Design review of a minibinder against an Enterococcus tautomerase-like protein

The target is a 4-oxalocrotonate tautomerase-like domain-containing protein from Enterococcus. Its site combines exposed strand edges, a largely hydrophobic helix face and an acidic C-terminal stretch.

Target sequence: MPHVSVKLYPGRSKEVKQAFAEKLQDFVVQELGCEPNVVSVSFKEIDAEKWKDVIVDEIAGEETYIDADF

Starting binder, 75 residues: SPEEEEIIRRAIEFARRAIRRKGGNASLRMTSKGAATIRLGDDAVFIRVDDDDDDRARRVALAKRLVAAVLKFLQ

This is the structural model for those sequences.
């Protein structure tokens, strides 16, 4: 069953996060052709001062596929 | 796929326009295991797509599709 894990900074309302979760779910349904009820989305709020360390740890050892700055 | 690449190009162009309007920076980093970090100005979102029944390449393709939704959310 597909799962989308989301990390973001604190401060957004529950309603804003719910709407975002539903958009992410809709994209997964469209791409996979699955039923919406098998797609889950989770949020974890990470303080900005800890962000880099958390993300570096999360992706440690993974090969970078796209790396673009604007 | 060409469609996925076009989705990424349009998302990047959207981010460039947002940066020009408000100032600041944007970045996109994606890994081969379906993780993506999107930054726009002082804001950021990380996503990871997992599926017990899918291979890694499919997770990455799906993560690319989600970038546009994340960029719109960060706006």
């Amino acid at each position: 069953m597909p799962h989308v894990s989301v990390k973001l900074y604190p401060g957004r309302s529950k309603e804003v996060k719910q709407a975002f979760a539903e958009k992410l779910q809709d994209f997964v349904v469209q791409e996979l052709g699955c039923e919406p009820n098998v797609v889950s989305v989770s949020f974890k709020e990470i303080d900005a001062e800890k962000w880099k360390d958390v993300i570096v740890d999360e992706i440690a050892g993974e090969e970078t596929y796209i790396d673009a700055d604007f | 796929s060409p469609e996925e690449e076009e989705i990424i190009r349009r998302a990047i162009e959207f981010a460039r326009r947002a940066i020009r309007r408000k100032g600041g920076n944007a970045s996109l980093r994606m890994t081969s295991k379906g993780a993506a970090t999107i930054r726009l100005g002082d804001d950021a979102v990380f996503i990871r797509v997992d599926d017990d029944d899918d291979d890694r390449a499919r997770r990455v393709a799906l993560a690319k599709r989600l970038v546009a939704a994340v960029l719109k959310f960060l706006q």

At the start, binder strand 1 pairs with the target's C-terminal strand, Y65 to F70, and strand 3 pairs with target H3, S5 and K7. Binder helix 1 covers target F70, while helix 2 lies along the target helix bearing F20, L24 and F27.

All structures, contacts and outcomes here are computed predictions, with no assay behind them. Each round applies its swaps to the working design, the best so far, and they carry forward only if the variant improves on it.

Round 1. With L28K+R65Y, the binder is predicted to be looser than the starting design. In strand 1, L28 rests against target I66 and makes a backbone hydrogen bond to target A68; lysine trades both for a salt bridge to target D67. In helix 2, tyrosine gives up R65's salt bridge to target E31 and touches target F27. The backbone bond from binder A26 to target F70 also goes, so frayed strand pairing is a plausible cause.

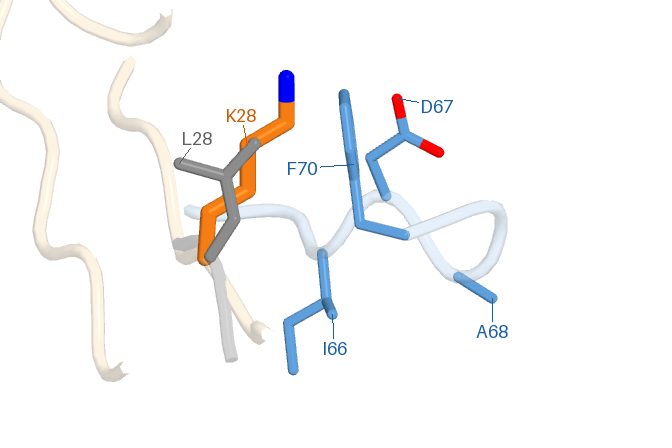
L28K beside target I66, D67, A68 and F70, with the old side chain gray, the new one orange and target residues blue. These views use one predicted model apiece and draw its polar contacts as dashes; the text counts only contacts that most of the models share.

Round 2. For R16H+A26L+I47M, modelled binding probably persists unchanged. Histidine in helix 1 loses R16's contact with target F70, but L26 in strand 1 keeps both its backbone bond and its contact with that residue. Position 47 in strand 3 only grazes target V4, S5 and V6 with either side chain.

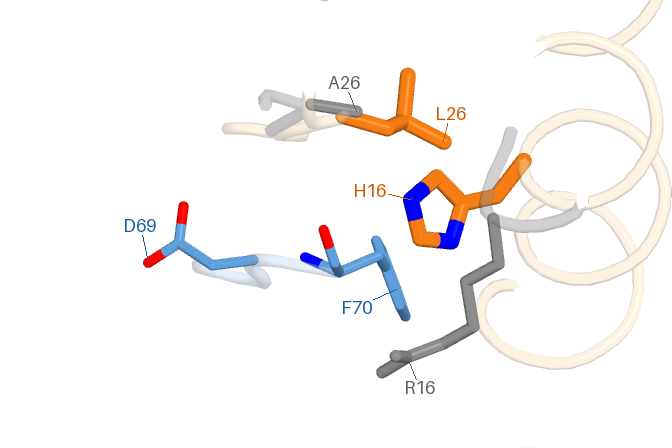
A26L and R16H near target D69 and F70.

Round 3. The model suggests that M30L+K33I+D50E leaves affinity higher than before, and all three swaps enter the working design. L30 keeps strand 1's backbone bonds to target Y65 and I66, and now nestles against Y65 as well as I66. Loop residue I33 touches target E62 as lysine did, and E50 in strand 3 keeps the backbone bond to target H3. A snugger fit of leucine against the aromatic ring may explain the gain, though no swap is isolated.

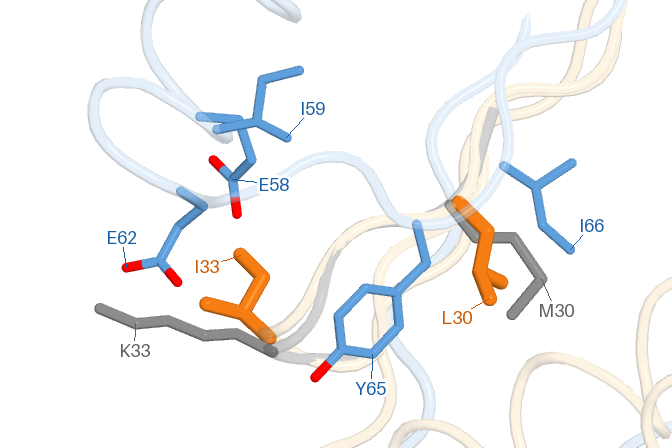
M30L and K33I with target E62, Y65 and I66.

Round 4. R39K+E50H leaves predicted binding about the same. In strand 2, R39 hydrogen-bonds to target Y9, whereas lysine merely brushes target W51. H50 adds contact with target H3 and a hydrogen bond to target S5, while binder D51 loses its bond to the target M1 backbone. Gains and losses may cancel, or each may matter little.

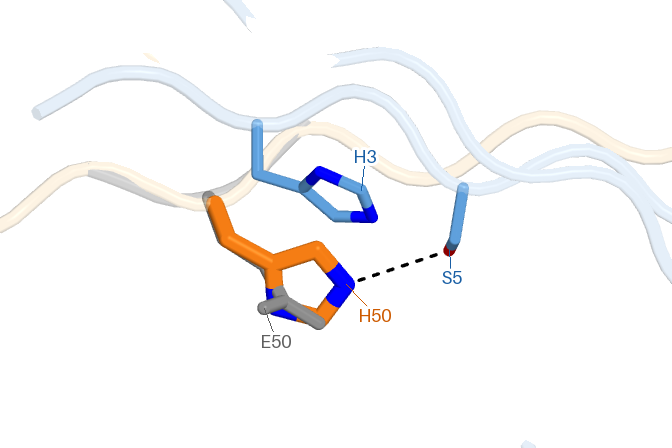
E50H beside target H3 and S5.

Round 5. With A44Y+R48H, computed binding deteriorates sharply versus the working design. Both positions lie in strand 3, where A44 tucks against target Y9 and W51, and R48 makes a backbone bond to target S5 and a salt bridge to target E58. The variant cannot be placed reliably, so its contacts are unknown. Tyrosine may be too bulky, and the shorter, mostly neutral histidine is unlikely to keep the salt bridge.

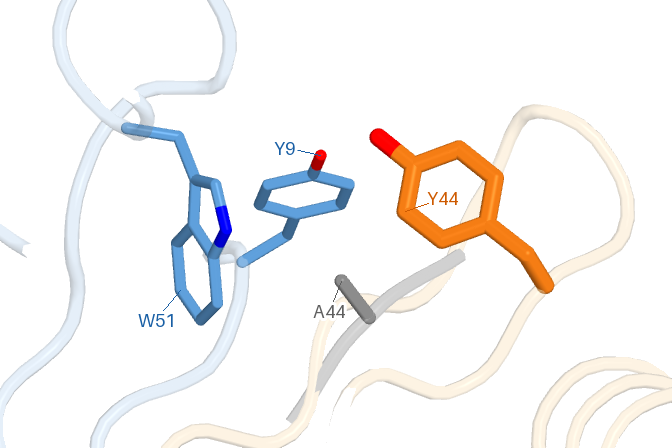
A44Y laid onto the earlier design's pose, with target Y9 and W51.

Round 6. The swaps are R29K+E50H+V60I, and predicted affinity is maintained. K29 in strand 1 meets target T64, where arginine only skimmed target I66 and D67. H50 again reaches target H3 and S5, and I60 in helix 2 touches target Y65 as valine did. Against these additions, binder L30 loses its side-chain contact with target Y65, and binder D51 its bond to target M1.

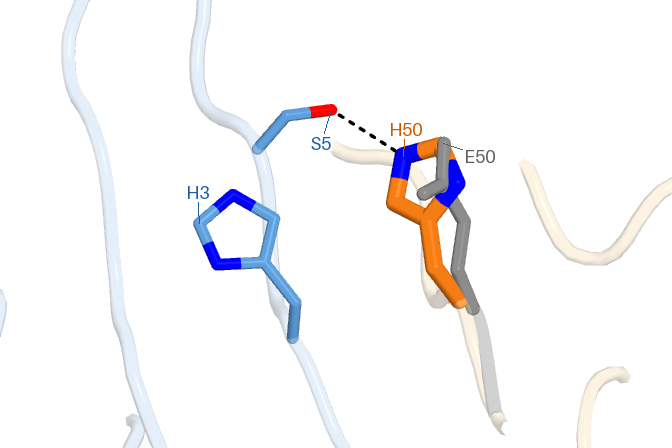
E50H with target H3 and S5.

Round 7. With L30M+R39K, the binder is expected to be looser than the working design. M30 keeps leucine's contacts with target Y65 and I66, but K39 drops the hydrogen bond to target Y9, and binder S32 loses a bond to the target E63 backbone. R39K is tolerated alongside E50H in round 4, which hints that leucine is preferable at 30, though the contacts there do not show why.

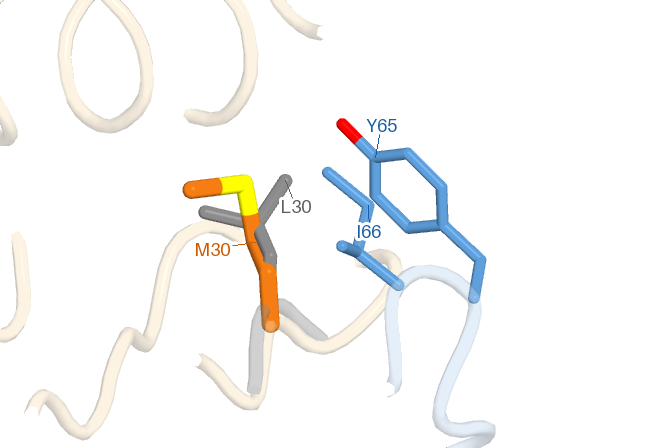
L30M against target Y65 and I66.

Round 8. For L66M+A69I, modelled binding probably improves, and both swaps join the working design. In helix 2, M66 keeps leucine's contacts with target V4 and F27 and adds target L24. A69 scarcely reaches the target helix, whereas isoleucine settles against its F20, L24 and F27. Together they appear to fill this hydrophobic face better, even as binder L62 loses contact with target V28 and binder R65 with target E31.

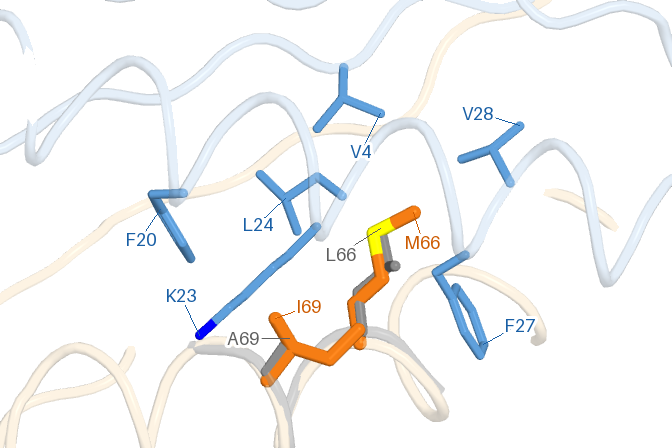
L66M and A69I facing target V4, F20, L24 and F27.

Round 9. The model suggests that S32K+A44L leaves affinity lower than before. Loop residue S32 hydrogen-bonds to target E62 and the target E63 backbone; lysine keeps only the backbone-to-backbone bond and adds a salt bridge to E63. L44 still touches target Y9 and W51, but binder R39 loses its bond to Y9. An exposed salt bridge may poorly replace serine's short hydrogen bonds, or leucine may crowd the aromatic pair.

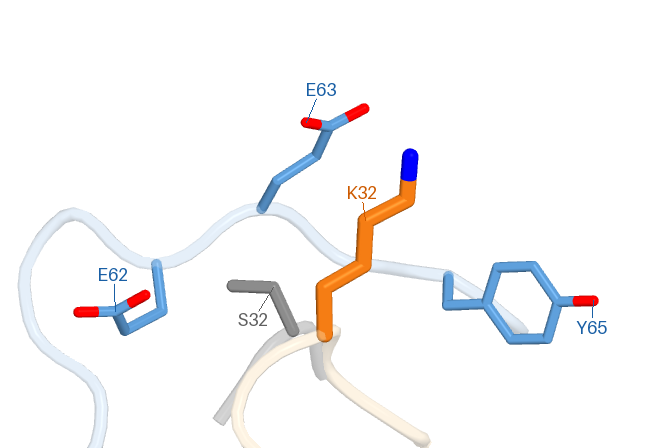
S32K among target E62, E63 and Y65.

Round 10. L30M+L40K+R65A greatly weakens predicted binding. M30 retains only the backbone bond to target I66, and binder A15, A26 and S27 lose contacts at the target's D69 and F70. A65 touches target E31 in place of arginine's contact with target F27. Position 40 in strand 2 has no lasting target contact either way, so any harm from lysine there may act through the binder's own fold.

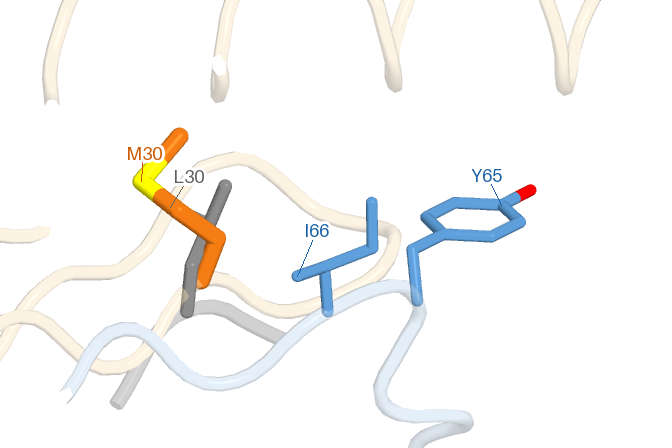
L30M beside target Y65 and I66.

Round 11. With S32K+A44L+R58Q, computed binding deteriorates versus the working design. K32 and L44 repeat the contact changes of round 9. In helix 2, Q58 sits against target L32, which arginine only grazes, but this does not rescue the other two swaps.

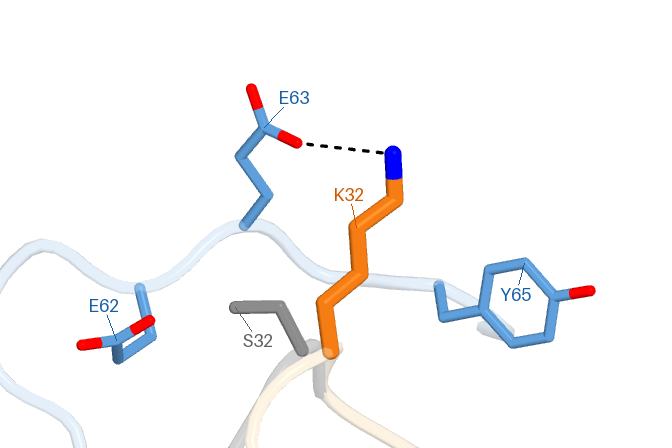
S32K with target E62, E63 and Y65.

Round 12. The swaps are A44S+E50K, and expected affinity is maintained. Serine stays against target Y9 and W51 and hydrogen-bonds to Y9, while binder R39 loses its own bond to that residue. K50 keeps the backbone bond to target H3 and also leans on it. The result suggests that a small polar side chain fits at 44 and that charge matters little at 50.

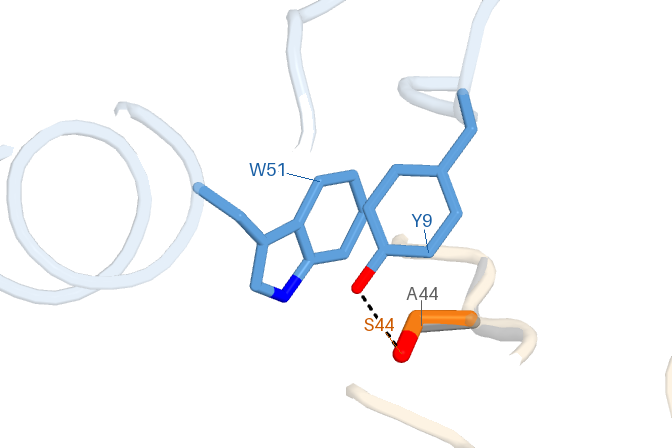
A44S against target Y9 and W51.

Round 13. With E50T+R58Q, the binder is predicted to be on par with the working design. Threonine preserves the backbone bond to target H3, as every residue tried at 50 does. Q58 again gains contact with target L32, without evident benefit.

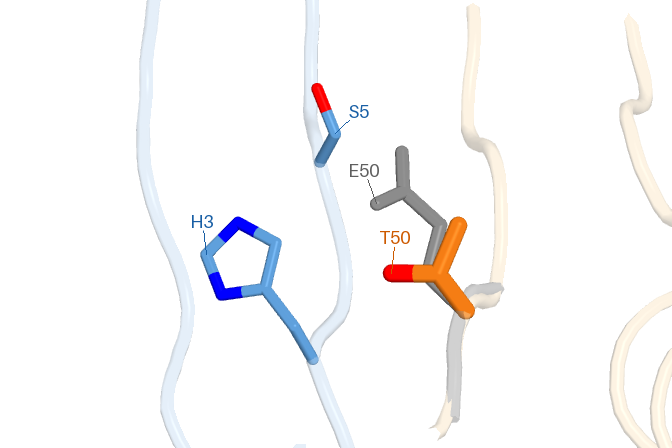
E50T beside target H3 and S5.

Round 14. For D42N+F73M, modelled binding probably deteriorates. Loop position 42 hardly meets target Y9 before or after. Near the end of helix 2, F73 sits among target L8, R12, V16 and F20, while methionine reaches only R12 and F20. Losing the broad ring from this pocket is the likelier cause, although the swaps are not tested apart.

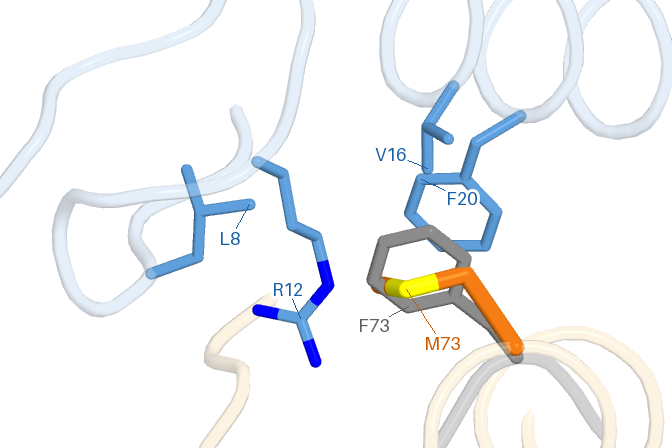
F73M among target L8, R12, V16 and F20.

Round 15. The model suggests that R16E+S32K+A44P leaves affinity far lower than before. E16 still touches target F70, P44 still touches target Y9 and W51, and K32 again exchanges hydrogen bonds for a salt bridge to target E63. The contacts do not explain so large a drop. Proline may distort strand 3, and glutamate may be repelled by the target's acidic C-terminus.

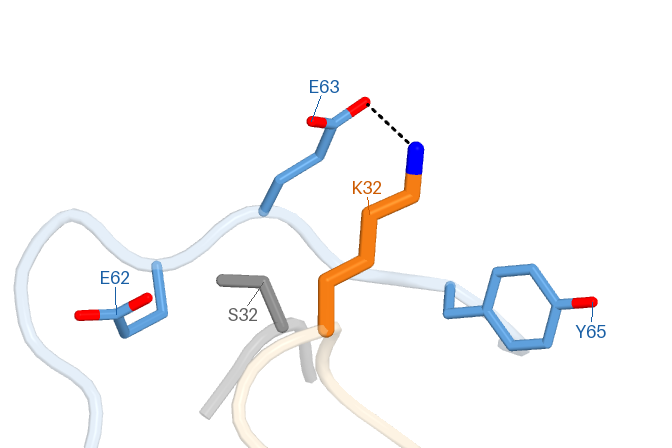
S32K near target E62, E63 and Y65.

Round 16. R39Y+F46W+L62M greatly weakens predicted binding. Beforehand, R39 bonds to target Y9, L62 in helix 2 touches target E31 and L32, and F46 in strand 3 lies among target K7, W51, I55 and E58. No trustworthy arrangement emerges for the variant, so there are no new contacts to compare. Tryptophan overfilling the space at 46 is one possibility, but any of the swaps could contribute.

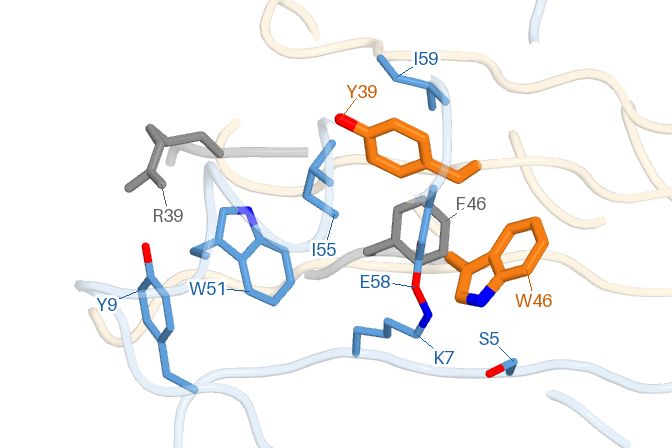
F46W and R39Y with target K7, Y9, W51, I55 and E58.

Round 17. With R29L+L30F+I69W, computed binding deteriorates sharply versus the working design. L29 gives up the salt bridge to target D67 and picks up target I59, A68 and F70. F30 keeps its backbone bonds but loses side-chain contact with target I66, and W69 leaves target F20, L24 and F27 for target K23. Binder I12 and A15 also come off target F70, suggesting that the interface shifts, perhaps to accommodate the larger rings.

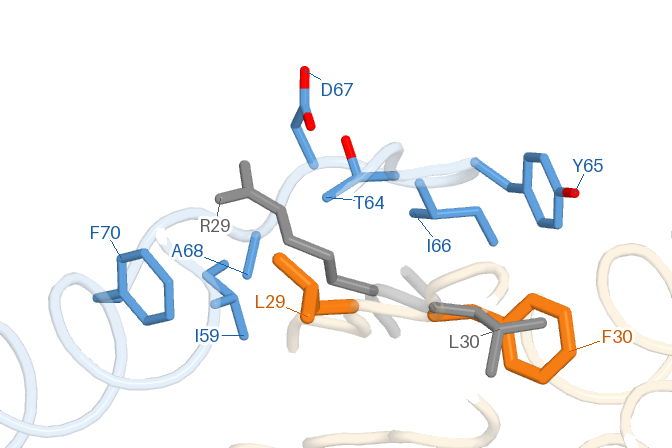
R29L and L30F with target I59, T64, Y65, I66, D67, A68 and F70.

The best design overall is the one from round 8, carrying M30L+K33I+D50E+L66M+A69I. It is predicted to bind far better than the start, and its modelled interface is confident.

Final binder: SPEEEEIIRRAIEFARRAIRRKGGNASLRLTSIGAATIRLGDDAVFIRVEDDDDDRARRVALAKRMVAIVLKFLQ

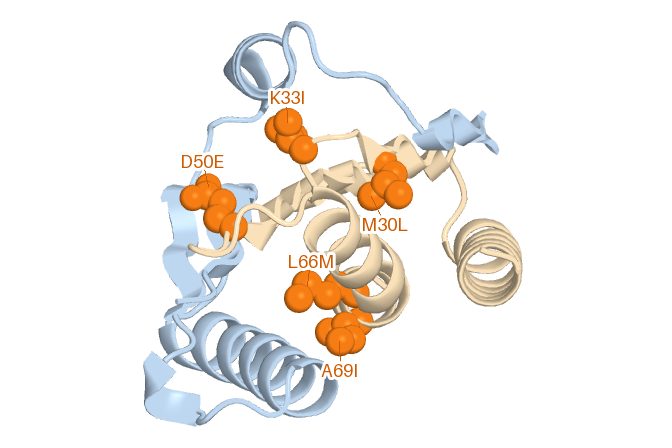
The whole final complex, with the target pale blue, the binder pale orange and side chains that differ from the start as orange spheres.

The predictions favor a binder that pairs with both target strands, using the backbones of binder 26, 28, 30 and 32 along the C-terminal stretch and of 46, 48 and 50 along the N-terminal strand. Around that frame they favor well-sized hydrophobic side chains: leucine at 28 and 30 by target I66, phenylalanine at 46 by target W51 and I55, and M66, I69 and F73 along the target helix. They also favor alanine or serine at binder 44, serine at 32, and keeping R48 opposite target E58. Binder 50 accepts varied polar or charged side chains, and 58 tolerates glutamine.

The predictions disfavor variants with lysine at binder 28, 32 or 40, larger residues or proline at 44, bulkier aromatics at 30, 46 or 69, methionine at 30 or 73, or a replacement for R65. Every round combines swaps, so these single-position preferences remain inferences.